Q: How can a nanobody grip a site where exposed hydrophobic side chains lie among glutamates and polar loops? The target is a DUF6504 domain-containing protein from Bacillota.

Target sequence: MRLVDRPISVAAPGGRPAAFTWRGRTLTVGAVLEVWADTGEWWRGEPEKIFYRLTAAGGLYELYFEPSSAGWHLYKVYD

Starting nanobody: EVQLVESGGGLVQAGGSLGLSCSASGLSSPPTIMGWYRQAPGKQREFVARIYKNGNTNYADTVKGRFTISRDNAKNTVYLQMNSLKPEDTAVYYCSSVGLESGMYWGQGTLVTVSS

Co-folded model of the target and the binder:
């Protein structure tokens, strides 16, 4: 598992992440395994985040969406 | 088609109370999370409160002790009771839902104006 926490482009028709680009490749999401929310470090002004644990291209990833900015991040890569 | 419809917004004087509700239609099962966000003119949309299907809740620090979120899973409806309202609470309030298969959905918003 590697912590990444970097902005990425995510295609999310209907609000569900369907594909994202990482290391110059577009990865199609297979299944969304889990969804949860977390309030970051609120004392630093970190926005609320909606996390998705999902499969893509035979790998396991965690993305998050920031409702305040409508931005997506790649949070973790599992191998 | 999933639709979220908010109701209950309006004009209220500072110190007053207001109840919001949001009904979700077009869902086959209760969403994992339902919640409320708000956006004041010139500001980013900010988190207010969320409630999980199992009843767990979280609140923004700015509303803790004044606002209460609840949900009715059978009706796919979420509520926000807002007490001790301040002018700073003036915003468009948006209902949200997210589930494993349905993605994240937003309502059209309901305006809450708190006058001094």
């Amino acid at each position: 598992m590697r912590l990444v926490d970097r902005p990425i482009s995510v295609a999310a028709p209907g609000g569900r992440p369907a594909a994202f680009t990482w290391r110059g490749r577009t990865l199609t999401v297979g299944a969304v395994l889990e969804v949860w929310a977390d309030t970051g470090e609120w004392w630093r002004g970190e926005p609320e985040k909606i996390f998705y644990r999902l499969t893509a291209a035979g790998g396991l990833y965690e993305l998050y969406f920031e409702p305040s900015s409508a931005g997506w991040h790649l949070y973790k890569v599992y191998d | 088609e999933v639709q979220l419809v908010e109701s209950g917004g309006g004009l209220v004087q500072a110190g007053g109370s207001l109840g919001l509700s949001c009904s979700a239609s077009g869902l086959s099962s209760p969403p994992t999370i339902m919640g409320w966000y708000r956006q004041a003119p010139g500001k980013q949309r900010e988190f207010v409160a969320r409630i999980y299907k199992n009843g767990n809740t979280n609140y923004a620090d700015t509303v803790k002790g004044r606002f209460t979120i609840s949900r009715d899973n059978a009706k796919n409806t979420v509520y926000l009771q807002m007490n001790s309202l301040k002018p700073e609470d003036t915003a468009v309030y948006y209902c949200s839902s997210v589930g494993l298969e349905s993605g994240m959905y937003w309502g059209q918003g309901t305006l809450v104006t708190v006058s001094s």

A: It has to cover the greasy parts while giving buried polar groups a partner. At the start, the binder's CDR3 lies against target V35, I50 and F65, while CDR2 and the framework meet target E48. All structures and outcomes here are computed, not measured. Numbering is sequential along each chain, and mutations are always the binder's.

Q: Does R50→V/Y52→P/L100→Y reduce predicted binding?

A: Yes, it does, and no reliable pose emerges. In CDR2, R50 had a salt bridge to target E48 and a hydrogen bond to target T39, which valine cannot make. Binder Y52 bonded to target A37's backbone, and L100 in CDR3 packed against target E34 and V35. Any of the mutations could be responsible.

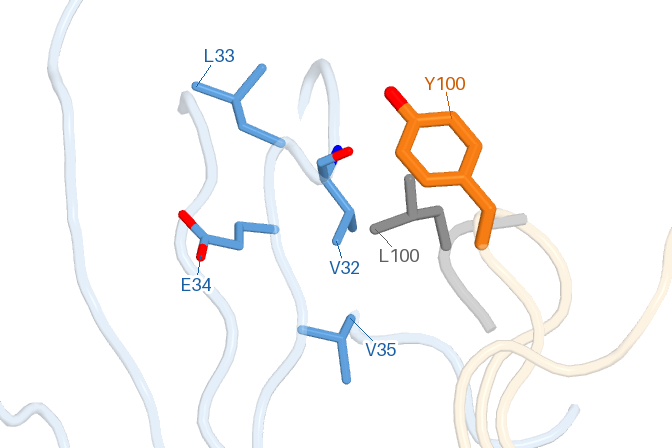
L100→Y laid onto the earlier pose near target V32 to V35, with the old side chain gray, the new one orange and the target blue. Throughout, dashed lines are the polar contacts of just the one model drawn; only those that persist from model to model count as bonds in the text.

Q: Is predicted binding lost with M104→F?

A: No, it's gained. This CDR3 position keeps its backbone hydrogen bond to target G15 and its packing against target I50 and F65, and now reaches target P67. The ring probably fills this hydrophobic patch better. Binder L100 also gains a backbone bond to target R16. This becomes the best design so far.

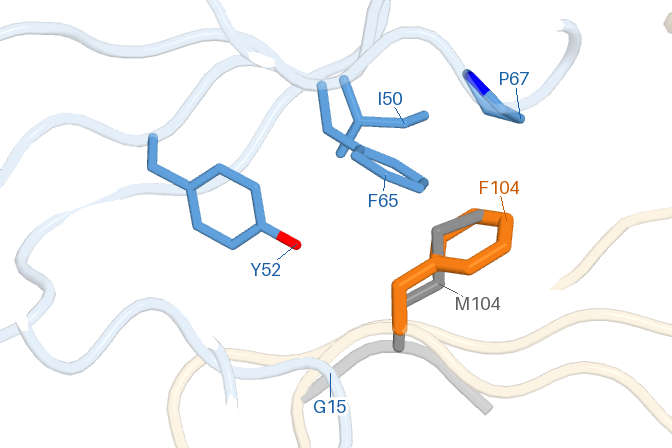
M104→F with target G15, I50, F65 and P67.

Q: True or false: with V98→T/L100→P/Y105→L in CDR3, predicted binding falls below the best design so far.

A: True, it falls. Valine packed against target V35, I50 and Y52, which the more polar threonine only grazes. Proline loses contact with target E34, and leucine trades a hydrogen bond to target G14's backbone for packing. Looser contact may outweigh a new backbone bond from binder F104 to target Y52.

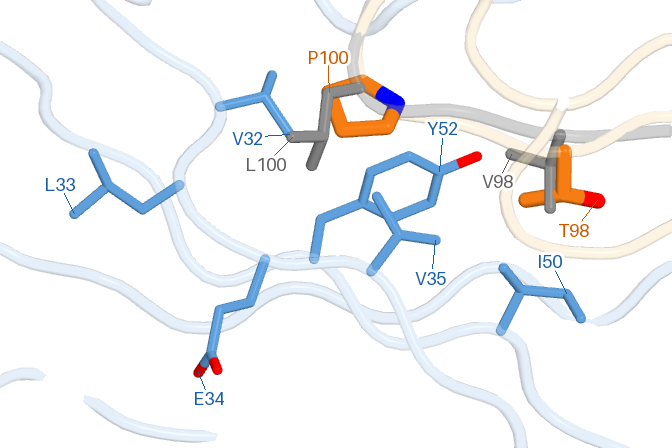
L100→P and V98→T with target V32 to V35, I50 and Y52.

Q: Does N56→S reduce predicted binding?

A: No, binding holds. Neither side chain at this CDR2 position touches the target consistently, and N56 stays.

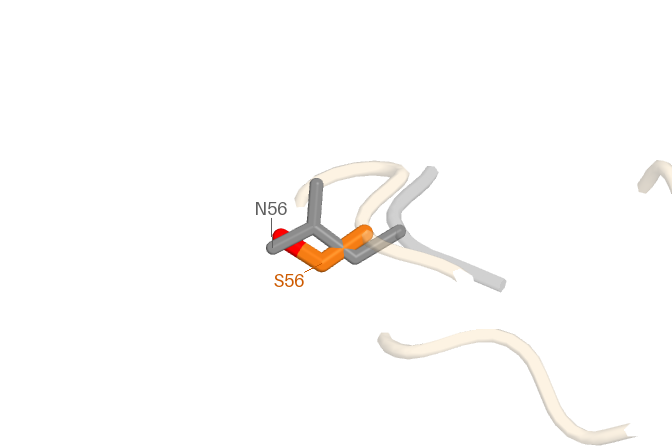
N56→S, with no target residue close enough to draw.

Q: Is predicted binding lost with F104→Y?

A: Yes, it declines. Tyrosine still meets target I50 and P67, but loses target F65 and the bond to target G15. Framework residues Y37 and F47 lose packing too. The added hydroxyl seems to fit poorly and shift the binder.

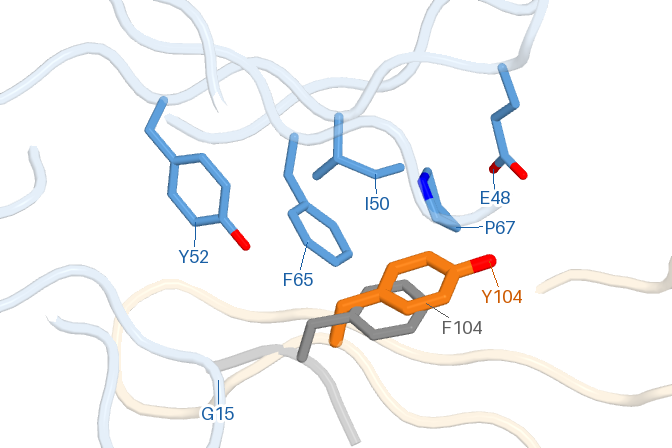
F104→Y with target G15, I50, F65 and P67.

Q: True or false: with Y52→E/L100→I, the binder is predicted to bind less well.

A: False; it is expected to bind better, and both mutations carry forward. Glutamate gives up tyrosine's contacts with target W36 and A37. Isoleucine keeps target R16, V32 and E34 but leaves V35. Elsewhere, binder I33 gains packing on target A37 and binder N58 bonds to target T39, while binder Y37 loses target E48. The interface may settle differently, but neither mutation can be credited alone.

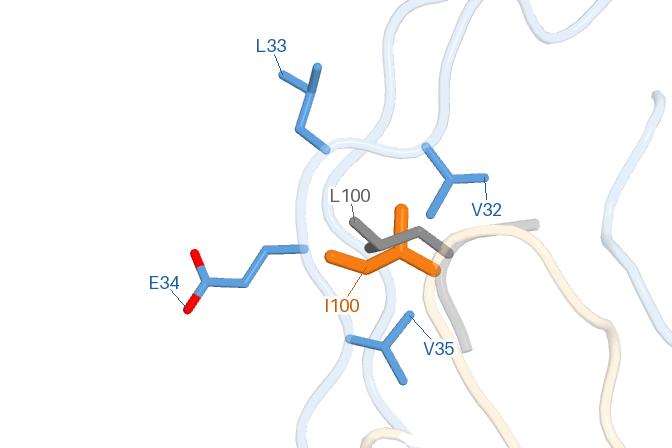
L100→I with target V32 to V35.

Q: Does E101→S reduce predicted binding?

A: No, it is about the same. Both side chains at this CDR3 position merely brush target R16, so the charge appears to matter little. E101 stays.

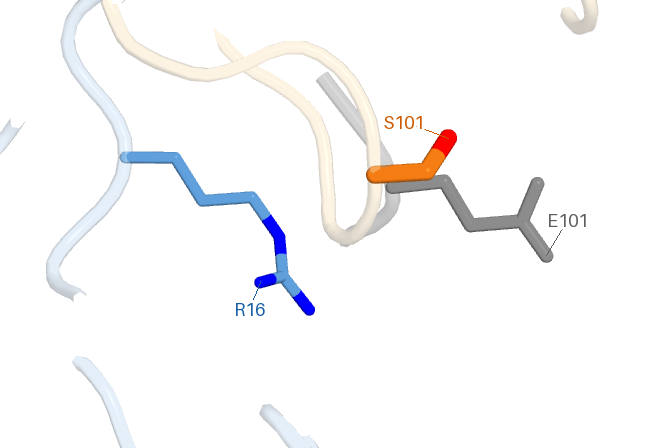
E101→S with target R16.

Q: Is predicted binding lost with F104→I?

A: Yes, it weakens. Isoleucine keeps target G15 and F65 but loses target I50 and P67, and binder R50 loses its bond to target T39. Being hydrophobic is apparently not enough without the ring's reach.

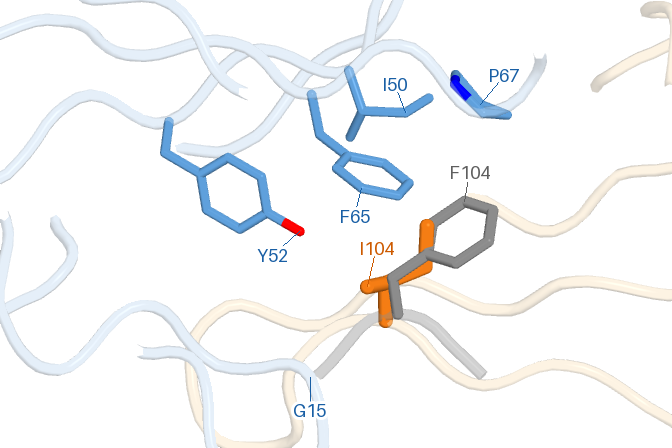
F104→I with target G15, I50, F65 and P67.

Q: True or false: N58→H lowers predicted binding.

A: False; it comes out about equal. Histidine preserves this CDR2 position's hydrogen bond to target T39, and N58 stays.

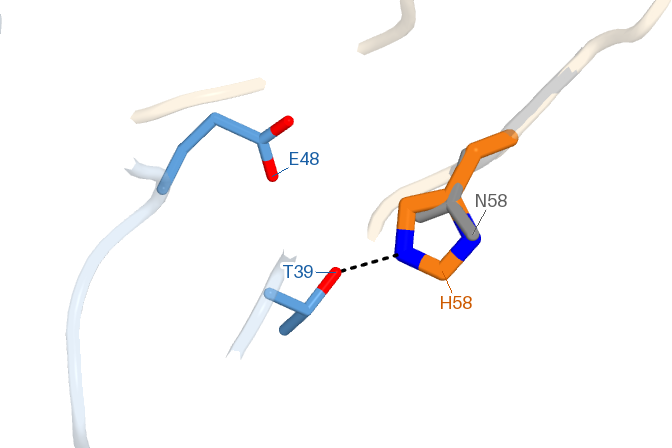
N58→H with target T39 and E48.

Q: Does I100→W/G103→T/F104→Q reduce predicted binding?

A: Yes, sharply, leaving the pose uncertain. Tryptophan adds bulk beside target V32 and E34, threonine replaces a flexible glycine near target G14 to R16, and glutamine puts a polar group where the ring packed. Each could disturb CDR3.

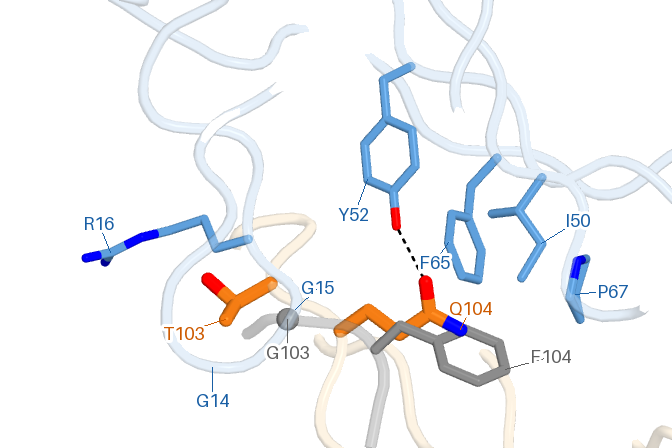
F104→Q and G103→T with target G14 to R16, I50, F65 and P67.

Q: Is predicted binding lost with R50→M/N58→F/E101→K?

A: Yes, it drops steeply, with no dependable pose. Methionine cannot form the salt bridge to target E48, and neither it nor phenylalanine can replace the bonds to target T39. Lysine also brings positive charge near target R16. Their separate effects are unknown.

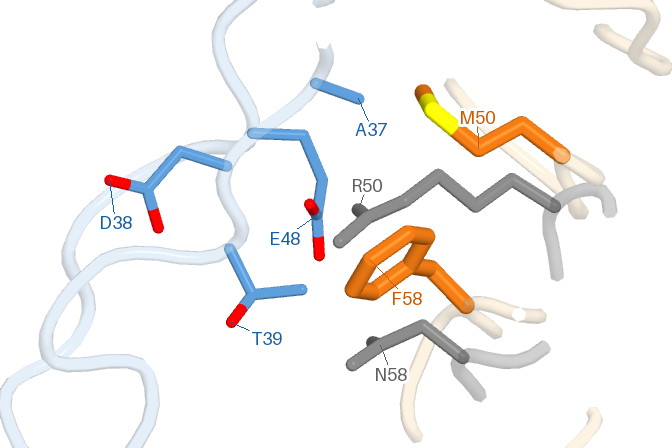
R50→M and N58→F with target A37 to T39 and E48.

Q: True or false: with I100→F, predicted binding gets worse.

A: True, it does. The ring packs against target E34 and V35 but loses target V32 and the backbone bond to target R16, though binder Y37 regains target E48. A smaller aliphatic side chain seems to seat the loop better.

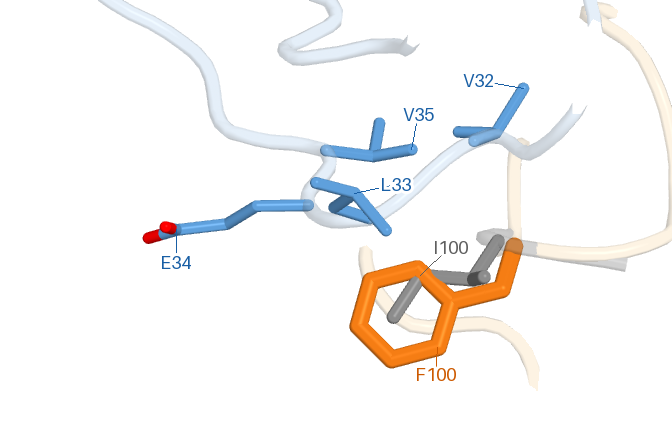
I100→F with target V32 to V35.

Q: Does E52→D/N58→A/E101→S reduce predicted binding?

A: No, it increases it, giving a new best design so far. Binder position 52 still has no lasting contact, alanine gives up the bond to target T39, and serine only skims target R16. Framework R45 gains a backbone bond to target S68, while binder V98 loses target Y52. These contacts do not clearly explain the gain.

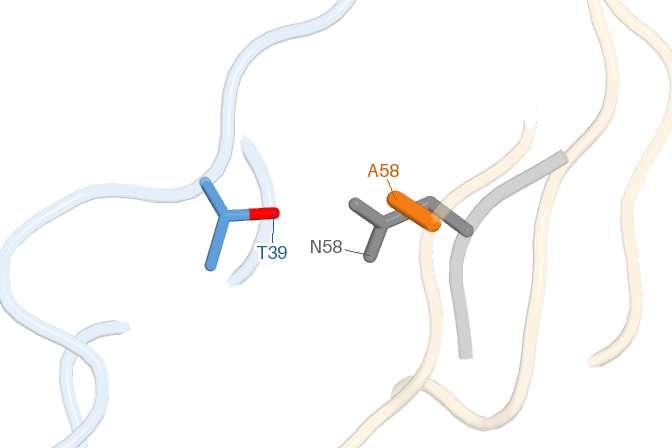
N58→A with target T39.

Q: Is predicted binding lost with S102→T/F104→K?

A: Yes, heavily, and the pose is unresolved. S102 in CDR3 hardly touched target G14, whereas F104 covered target I50, F65 and P67. Burying lysine's charge there is the likelier cause, though it is not isolated.

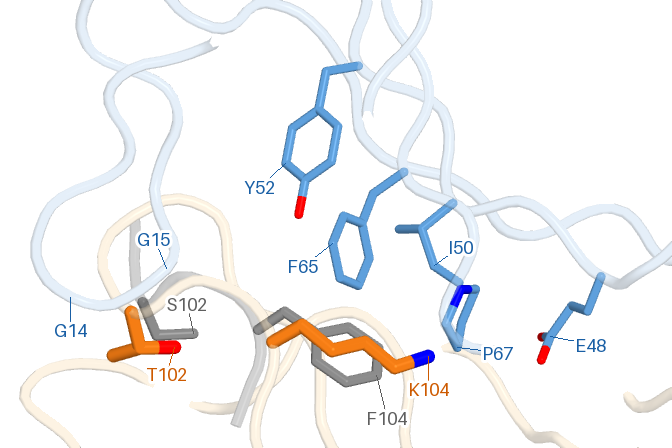
F104→K and S102→T with target G14, G15, I50, F65 and P67.

Q: True or false: A58→P/I100→L/Y105→F weakens predicted binding.

A: True, and by a lot. Proline, like alanine, scarcely meets target T39. Leucine adds target V35 and a backbone bond to target R16, and binder V98 regains target Y52. However, phenylalanine loses the bond to target G14, and binder R45 loses target S68. This mixed picture hardly explains so large a drop; proline may strain the backbone.

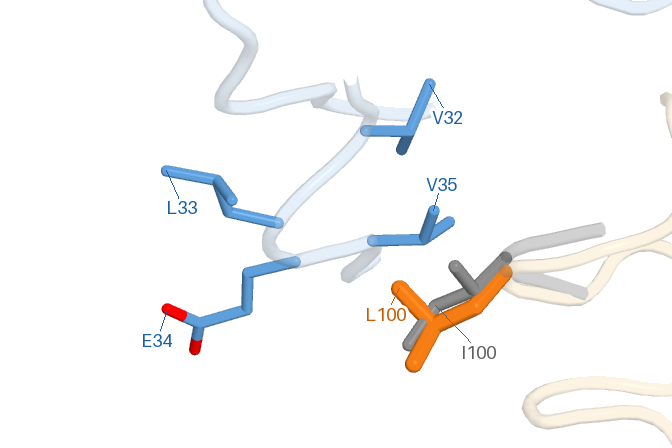
I100→L with target V32 to V35.

Q: Does T32→F/R50→Y/S101→M reduce predicted binding?

A: Yes, greatly, and no trustworthy pose remains. T32 in CDR1 and S101 only grazed target V35 and R16, respectively. Losing arginine's charge opposite target E48 is a plausible cause, but the added bulk could also contribute.

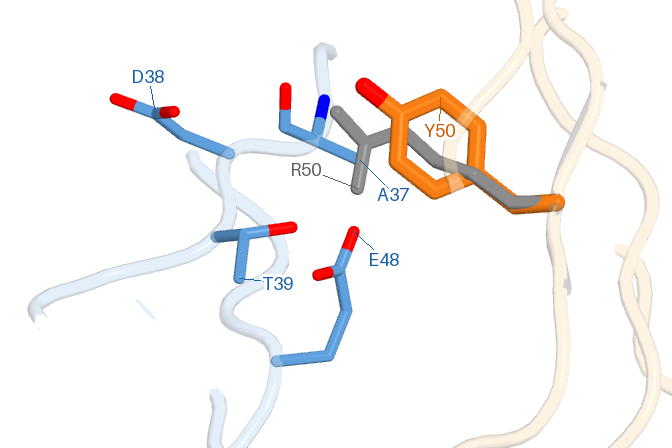
R50→Y laid onto the earlier pose near target A37 to T39 and E48.

Q: Is predicted binding lost with R50→I/S101→F/F104→R?

A: Yes, it falls far, with no clear placement. Isoleucine cannot pair with target E48, arginine brings charge to the patch around target F65, and phenylalanine adds bulk near target R16. Both the polar and the hydrophobic contacts probably suffer.

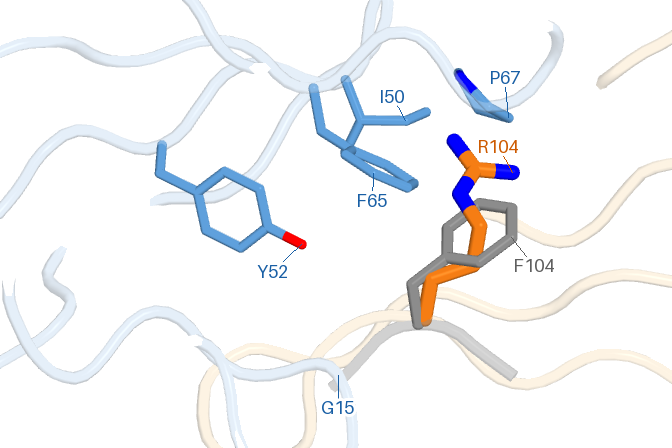
F104→R laid onto the earlier pose near target G15, I50, F65 and P67.

Q: True or false: with T32→Q/K53→L/Y105→T, predicted binding declines.

A: False; it improves, and all are kept. Glutamine only brushes target V35, position 53 in CDR2 still makes no regular contact, and threonine gives up the bond to target G14. Meanwhile, binder V98 regains target Y52 and binder I100 adds target L33. The benefit may be indirect, through better seating of CDR3.

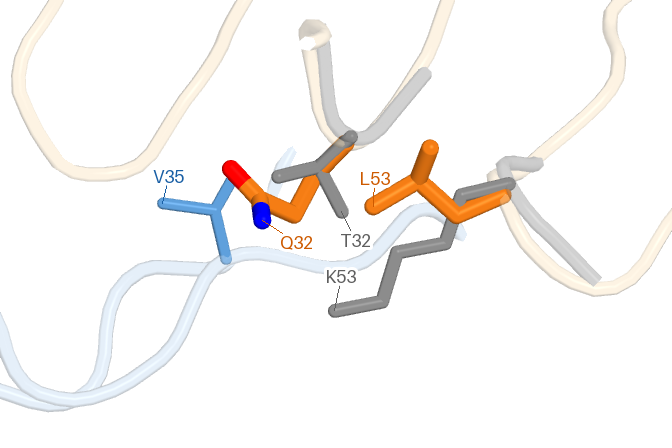
T32→Q and K53→L with target V35.

Q: Which design is best overall?

A: That last one, which is predicted to bind far better than the start, with a confidently modelled interface. It carries T32→Q/Y52→D/K53→L/N58→A/L100→I/E101→S/M104→F/Y105→T.

Final sequence: EVQLVESGGGLVQAGGSLGLSCSASGLSSPPQIMGWYRQAPGKQREFVARIDLNGNTAYADTVKGRFTISRDNAKNTVYLQMNSLKPEDTAVYYCSSVGISSGFTWGQGTLVTVSS

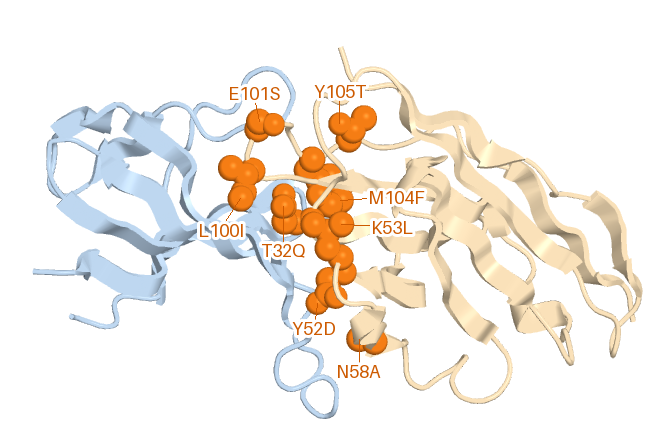
The final complex, with the target pale blue, the binder pale orange and side chains that differ from the start as orange spheres.

Q: What does this target want from a binder?

A: The predictions favor phenylalanine at binder position 104, covering target I50, F65 and P67 while its backbone bonds to target G15. Methionine, tyrosine and isoleucine each do less well. They also favor aliphatic side chains nearby: V98 against target V35, I50 and Y52, and I100 along target V32 to E34.

On the polar side, they favor keeping binder R50 paired with target E48 and T39. Every design replacing it loses a reliable pose, although each has other mutations too. Binder I33 adds packing on target W36 and A37, and the framework meets target W42, E48, P67 and S68.

Binder positions 56, 58 and 101 tolerate the polar swaps tried singly, and the tyrosines at 52 and 105 appear dispensable. The predictions argue against aromatic bulk at 100 and, from combined mutations only, against charge or a polar amide at 104.